# A minibinder at the hydrophobic pocket of an archaeal ester cyclase

The binder covers a largely hydrophobic pocket on an ester cyclase from Archaea. Leucines, methionines and aromatic rings line this surface, with a few acidic side chains among them, while the surrounding loops and strands offer backbone groups for hydrogen bonding. The binder has 65 residues and meets the target with an N-terminal loop and two helices.

Target sequence: MLTTITDNLRLAGRAWVDSINKRSREEFLDLHRESVVLYDPTLGSFQGRSALDKMWKGLFSMFPDYQIRKVRSFGQDDWVCLEVEESGTMKGPIHAGPREIPPTGKSFKIPSSIIARIEQRRIGEVRIYFDVLGLMAQLGLGP

Starting binder sequence: MTLAEALSPDMLSRFGFVFVVAAVYREKREAARRRGRSGPEEDRRLFREAYLEVREAFQEALSAD

In silico complex, binder last:
């Protein structure tokens, strides 16, 4: 069964914009296949909803006010690109092994590209691209 | 205990990653300077080492069940 580009754009936007902003972790995970592959050029490839769940929990623990805004979207075949703007303020304490990094109050606002492949009416692959050095600079963490 | 085993769930995001890299890099740089090693090339090497080490730890932690 073929899914139209419009349906694919809606599905990707529901998962990576709407469900996130309304904090519906269950809906976010359910919109992905259990075998979903997540790719990040910084972190590499991960498989399964459990990887998404870990990243969800880490994100909102560190940036409780995280927001994601769709700037534009487009698709071809089974693929969707969401150009988004992500923002948040660091408020959670961070534990890095024996370290505890206290909340710094620093904020970020970065553009990102989220590419999703739709498979059987769910997201089967997600690829996320953003400027790591730009993020580090906004947070005061660069070399 | 490995860095991956020590990472708390609070760190498991793209954003937690950059904080951990910065912390590991600072520690490596301070240790190198105590041994008389410093300079731009040394700093770049240490940053690359920190980045790759932390990346591996995050990959391991995110893949565990």
């Amino acid at each position: 069964m073929l899914t139209t580009i419009t349906d694919n754009l809606r599905l990707a936007g529901r998962a990576w914009v709407d469900s996130i902003n309304k904090r519906s972790r269950e809906e976010f995970l359910d919109l992905h296949r259990e075998s979903v592959v997540l790719y990040d050029p910084t972190l590499g490839s991960f498989q399964g909803r459990s990887a998404l769940d870990k990243m969800w929990k880490g994100l909102f623990s560190m940036f409780p006010d995280y927001q994601i805004r769709k700037v534009r979207s487009f698709g071809q075949d089974d693929w969707v690109c969401l150009e988004v703007e992500e923002s948040g303020t660091m408020k959670g304490p961070i534990h890095a092994g024996p370290r505890e990094i206290p909340p710094t109050g620093k904020s970020f606002k970065i553009p990102s590209s989220i590419i999703a492949r739709i498979e059987q009416r769910r997201i089967g692959e997600v690829r996320i691209y953003f400027d790591v050095l730009g993020l580090m600079a906004q947070l005061g963490l660069g070399p | 205990m490995t860095l991956a085993e020590a990472l708390s769930p609070d760190m498991l995001s793209r954003f937690g990653f950059v904080f951990v890299v910065a912390a590991v890099y600072r520690e490596k740089r301070e240790a190198a300077r105590r041994r008389g090693r410093s300079g731009p090339e040394e700093d770049r090497r240490l940053f690359r080492e920190a980045y790759l080490e932390v990346r591996e730890a995050f990959q391991e932690a995110l893949s565990a069940d």

All structures and binding changes here are computed, not measured. Each round makes one or two replacements in the best design so far, which I call the reference.

## The pocket and its rim

Round 1 is Arg14Lys, in the binder's first helix, where the arginine forms a salt bridge with target Glu86 and lies against Asp40, Ile128 and Phe130. Predicted binding is level with the reference, so arginine stays. Lysine keeps the salt bridge and the Phe130 contact, which suggests that a positive charge on a long side chain supplies most of what is needed.

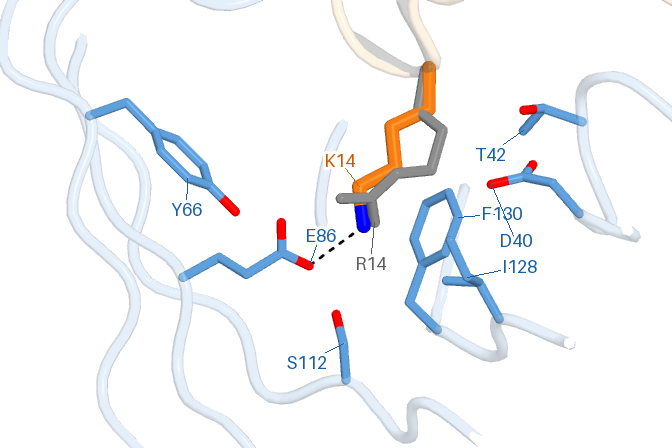
Binder Arg14Lys, with the old side chain in gray, the new one in orange and target residues, including Asp40, Glu86 and Phe130, in blue. The close-ups each come from a single predicted structure, whose polar contacts are dashed; the description keeps to bonds found in a majority of the models.

Round 2, Asp10Gln, changes a binder loop residue that hydrogen bonds to target Ser61. With glutamine installed, the model expects an equivalent binder, and the reference stands. The new side chain loses that bond and only grazes target Gly58 and Met62, so the bond is probably worth little.

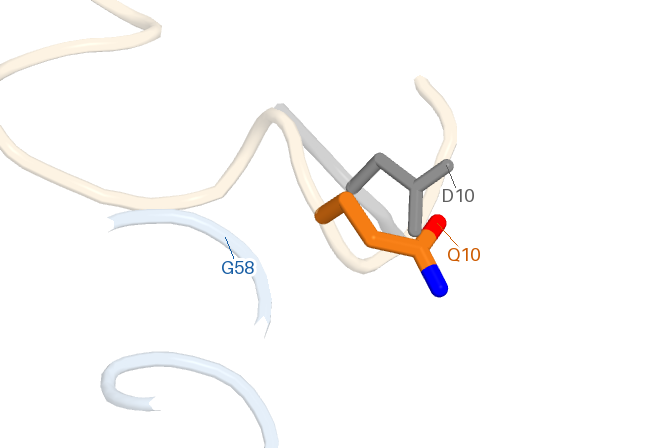
Binder Asp10Gln near target Gly58, with the old binder laid onto the new pose.

Round 3 brings Gln59Ser to the binder's second helix, where glutamine hydrogen bonds to the backbone of target Leu43 and rests on Leu43 and Phe46. The computed verdict is steady binding, and glutamine stays. Serine scarcely reaches target Leu43 and Ser45, but contacts gained elsewhere, including a hydrogen bond from binder Tyr51 to the backbone of target Pro41, may compensate.

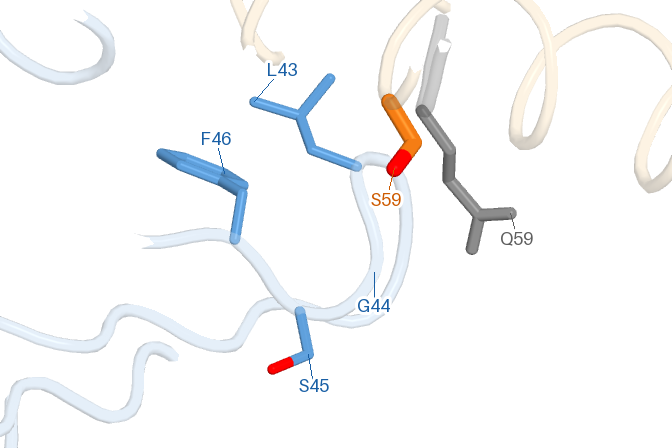
Binder Gln59Ser beside target Leu43, Gly44, Ser45 and Phe46.

## The first helix and its neighbors

Round 4 is Val18Leu, at a binder position touching target Leu135, Met136 and Leu141. In the model it seems to favor complex formation, and this design becomes the reference. Leucine keeps target Leu135 and Met136 and trades Leu141 for Thr42, while binder Tyr51 and Arg55 gain hydrogen bonds to the backbone of target Pro41. The longer aliphatic side chain plausibly spans this part of the pocket better, even though binder Asp10 lets go of target Ser61.

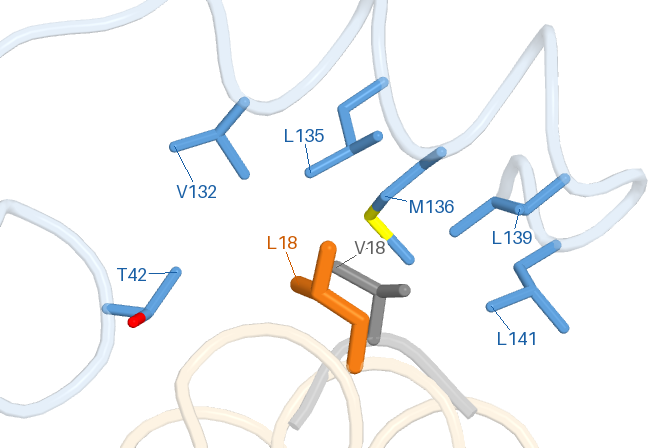
Binder Val18Leu among target Thr42, Leu135, Met136 and Leu141.

Round 5, Gly16Asp, adds a side chain where the binder only brushes target Met62. Swapped into the reference, it does not alter predicted binding and is not kept. Aspartate settles against target Gly58 and Met62, but binder Ser8 and Arg55 lose hydrogen bonds to the target backbone, so gains and losses may cancel.

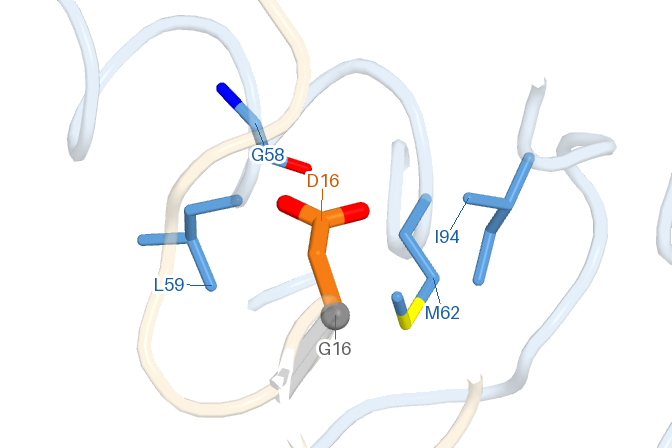
Binder Gly16Asp near target Gly58, Leu59, Met62 and Ile94.

Round 6 pairs Leu7Tyr with Phe15Val. Binder Leu7 hardly meets target Ala96, whereas binder Phe15 sits among target Leu59, Phe63, Tyr66, Phe108 and Leu135. Predicted binding falls far below the reference, and the pair is dropped. The model cannot place this binder reliably, so there are no new contacts to read. I suspect valine leaves the hydrophobic cluster underfilled, though the two replacements cannot be separated.

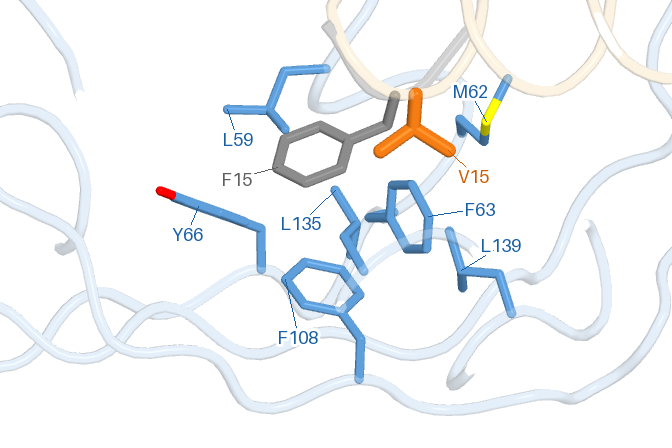
Binder Phe15Val with target Leu59, Phe63, Tyr66, Phe108 and Leu135.

Round 7 combines Ser13Trp and Leu18Ser. Binder Ser13 lies against target Gly58 and Leu59, and binder Leu18 against target Thr42, Leu135 and Met136. With both installed, the binder is predicted to be far inferior, and neither is kept. Tryptophan reaches in among target Trp16, Leu38, Phe46, Met55 and their neighbors, while the new serine retains only target Met136. The binder shifts, and its loop loses hydrogen bonds to target His95 and Gly97. The bulky ring may displace it, the missing leucine may loosen it, or both.

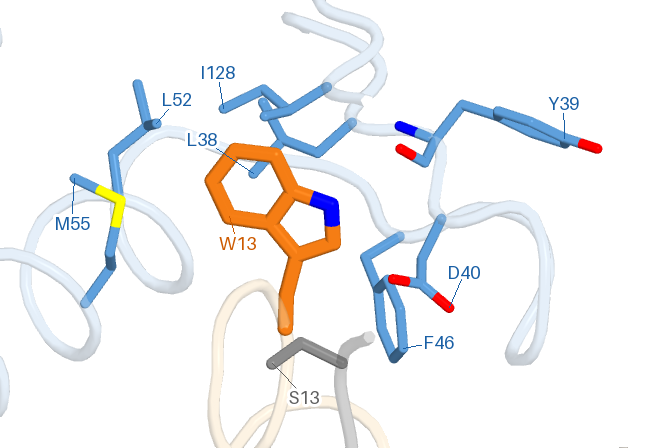
Binder Ser13Trp among target Leu38, Tyr39, Phe46 and Met55, with the old binder laid onto the new pose.

Round 8 is Ala22Ile, where the binder's alanine touches target Leu141. The computed verdict is worsened binding, so alanine stays. Isoleucine adds target Met136 and Gly142, but binder Phe47 loses target Met136 and binder Phe15 loses target Tyr66. A branched side chain here may disturb packing that is already in place.

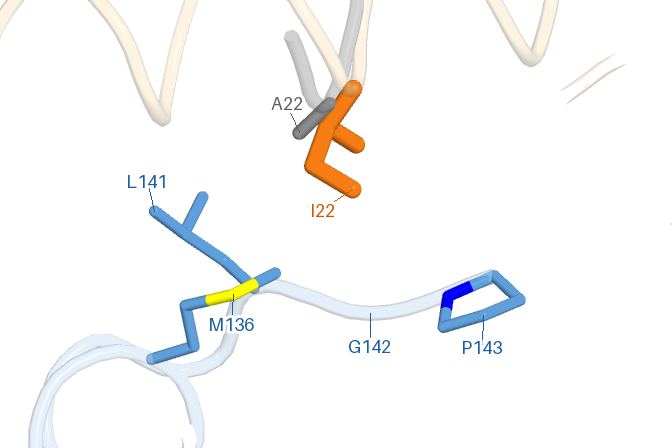
Binder Ala22Ile beside target Met136, Leu141, Gly142 and Pro143.

Round 9, Phe15Met, returns to the binder ring surrounded by target Leu59, Phe63, Tyr66, Phe108 and Leu135. Modelled complex formation seems unaffected, and phenylalanine stays. Methionine still reaches target Phe63, Phe108 and Leu135. Hydrophobic reach, which valine lacks, appears to matter more than aromaticity.

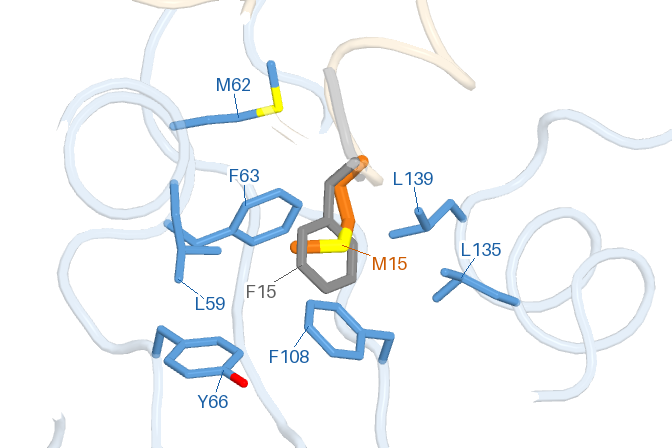
Binder Phe15Met with target Leu59, Phe63, Tyr66, Phe108 and Leu135.

## Around target Thr42 and Leu43, and across the pocket

Round 10 makes Phe17Trp and Ala61Thr together. Binder Phe17 covers target Thr42 and Leu43, and the backbone of binder Ala61 hydrogen bonds to target Lys54. Swapped into the reference, the pair severely impairs predicted binding and is set aside. No dependable arrangement of the complex emerges, so contacts cannot explain the loss. Both side chains grow, and either could crowd the interface.

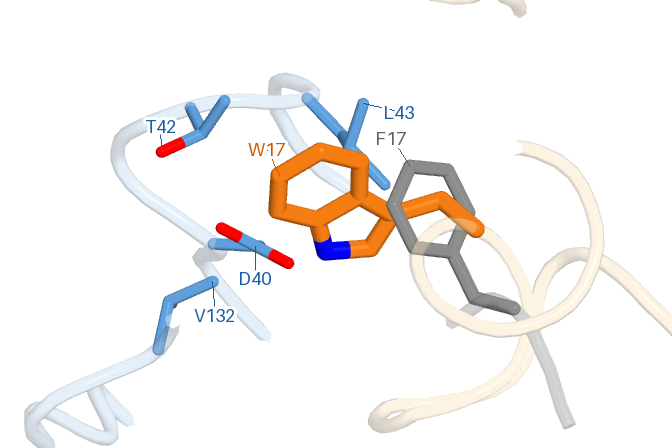
Binder Phe17Trp near target Asp40, Thr42, Leu43 and Val132.

Round 11 joins Leu3Arg to Arg14Ile. Binder Leu3 just skims target Arg99, while binder Arg14 pairs with target Glu86 and touches Asp40 and Phe130. Predicted binding is sharply down, and the reference stands. The new arginine finds no lasting partner, and isoleucine touches target Leu43 and Phe130 but cannot form a salt bridge. The binder also moves, losing its loop's hydrogen bonds to target His95 and Gly97. Since lysine is tolerated at position 14, the lost charge is my leading suspect, although it is not tested alone.

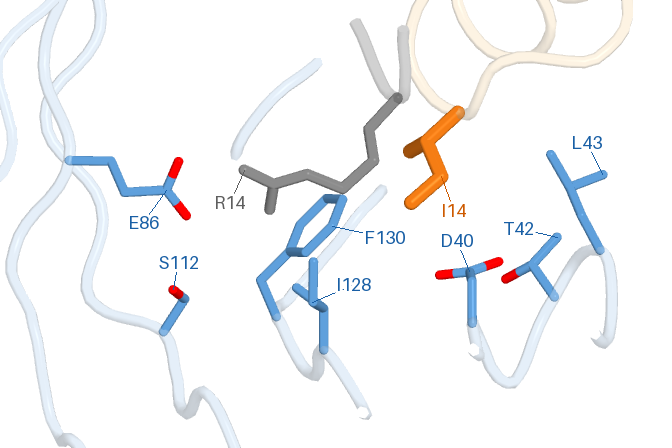
Binder Arg14Ile among target Asp40, Leu43, Glu86 and Phe130.

Round 12, Phe17Thr with Phe47Arg, removes two binder rings, the first lying on target Thr42 and Leu43 and the second on target Met136 and Pro143. With these installed, the model expects an inferior binder, so both phenylalanines stay. Threonine hydrogen bonds to the backbone of target Thr42 but gives up Leu43, and arginine keeps only target Pro143. Polar groups seem a poor exchange for hydrophobic cover at one or both sites.

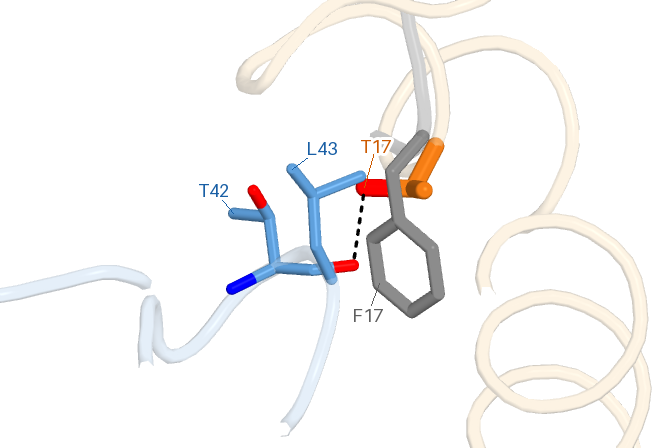
Binder Phe17Thr beside target Thr42 and Leu43.

Round 13 combines Ala22Gln and Tyr51Trp. Binder Ala22 touches target Leu141, and binder Tyr51 hydrogen bonds to the backbone of target Pro41. The computed verdict is improved binding, and both replacements enter the reference. Glutamine keeps target Leu141 and adds a hydrogen bond to the backbone of Gly142, while tryptophan gives up the Pro41 bond and lies against target Thr42. The gain could come from the new bond, the broader ring or both.

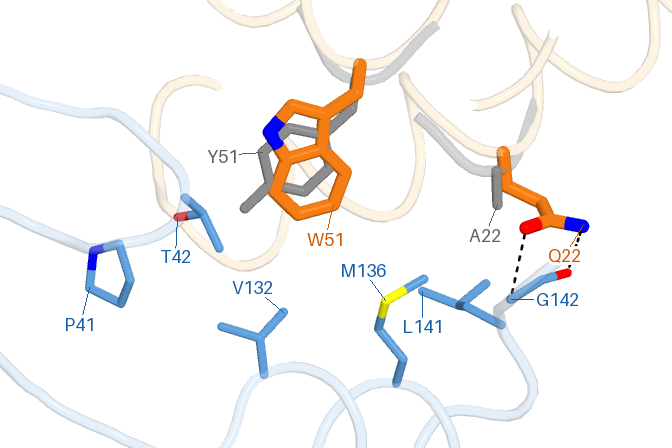
Binder Tyr51Trp and Ala22Gln with target Pro41, Thr42, Leu141 and Gly142.

Round 14 pairs Phe15Val with Arg55His. Binder Phe15 occupies the cluster around target Phe63 and Phe108, and binder Arg55 hydrogen bonds to the backbone of target Pro41 and Thr42 while touching Leu43. In the model the pair seems to disfavor complex formation strongly, and it is dropped. Valine touches target Met62, Phe63 and Leu139 but misses Leu59, Tyr66, Phe108 and Leu135, and histidine bonds to the backbone of target Leu43 instead. Both designs carrying Val15 fare very poorly, which points to an underfilled pocket, though neither isolates that replacement.

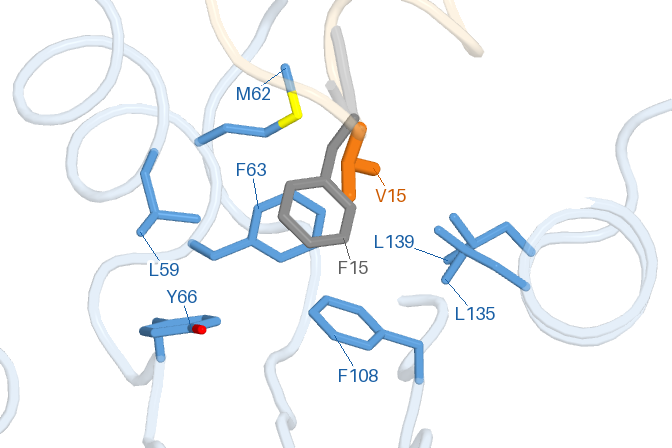
Binder Phe15Val among target Met62, Phe63, Phe108, Leu135 and Leu139.

## The binder's loop and the edges of the site

Round 15 is Met11Ala, in the binder loop, where methionine lies across target Ile94, His95 and Ala96. Swapped into the reference, it boosts predicted binding and is carried forward. Alanine makes only glancing contact with target Ile94 and His95, while binder Asp10 now rests on target Ile94. The contacts do not readily explain the gain, but a smaller side chain may let the loop sit more comfortably along the target strand.

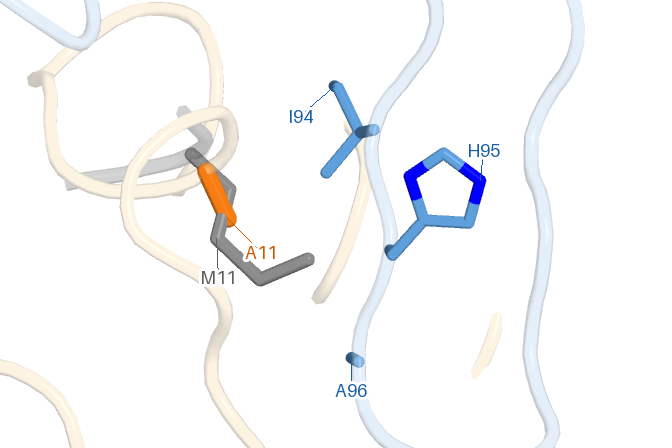
Binder Met11Ala beside target Ile94, His95 and Ala96.

Round 16, Gln22Ser, shortens the binder side chain that touches target Leu141 and hydrogen bonds to Gly142. Predicted binding is flat against the reference, so glutamine stays. Serine keeps the Leu141 contact without the hydrogen bond, and binder Trp51 picks up target Val132. The bond therefore looks dispensable, which hints, without proving it, that tryptophan contributes more to round 13.

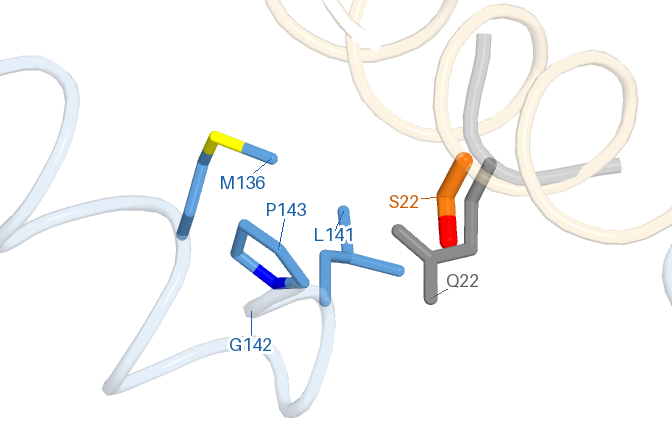
Binder Gln22Ser near target Met136, Leu141, Gly142 and Pro143.

Round 17 is Ser13Tyr, where the binder's serine now touches only target Gly58. With tyrosine installed, the binder is predicted to be inferior, and serine stays. The ring reaches target Met55, Gly58, Leu59 and Phe63, but binder Phe15 loses target Leu59 and Met62, and binder Arg14 rearranges its contacts. As may happen with tryptophan here, a large ring seems to win its contacts at its neighbors' expense.

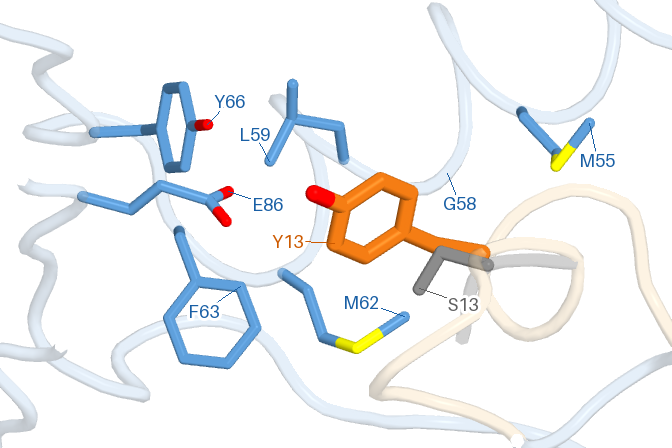
Binder Ser13Tyr among target Met55, Gly58, Leu59 and Phe63.

## The whole interface

The highest-ranked design is that of round 15. It carries Met11Ala, Val18Leu, Ala22Gln and Tyr51Trp, has a confidently modelled interface, and is predicted to bind far better than the starting design.

Final binder sequence: MTLAEALSPDALSRFGFLFVVQAVYREKREAARRRGRSGPEEDRRLFREAWLEVREAFQEALSAD

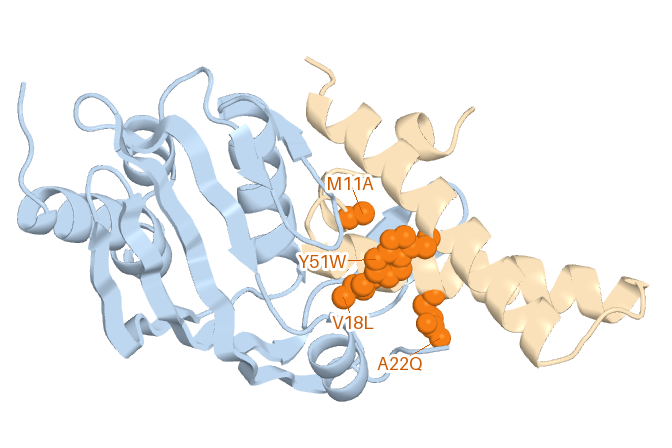
The whole final complex, with the target in pale blue, the binder in pale orange and the side chains that differ from the start as orange spheres.

The predictions favor a binder whose first helix fills the pocket with sizeable hydrophobic side chains: phenylalanine or methionine at position 15, and leucine over valine at 18. Beside them, position 14 suits arginine or lysine, paired with target Glu86. Binder Phe19 also lies in a broad hydrophobic patch, though it is never varied.

Around the rim, they favor keeping binder Phe17 over target Thr42 and Leu43, and binder Phe47 over target Met136 and Pro143. Tryptophan at binder position 51 does well alongside glutamine or serine at 22. In the binder's loop, which hydrogen bonds to the backbone of target His95 and Gly97, small residues are preferred, with alanine at 11 and serine at 13. Binder positions 10, 16 and 59 tolerate the polar replacements tried.

The predictions argue against a large aromatic ring at binder position 13 and isoleucine at 22. On the less certain evidence of paired replacements, they also argue against shrinking 15 to valine, making 18 small and polar, or removing the positive charge at 14.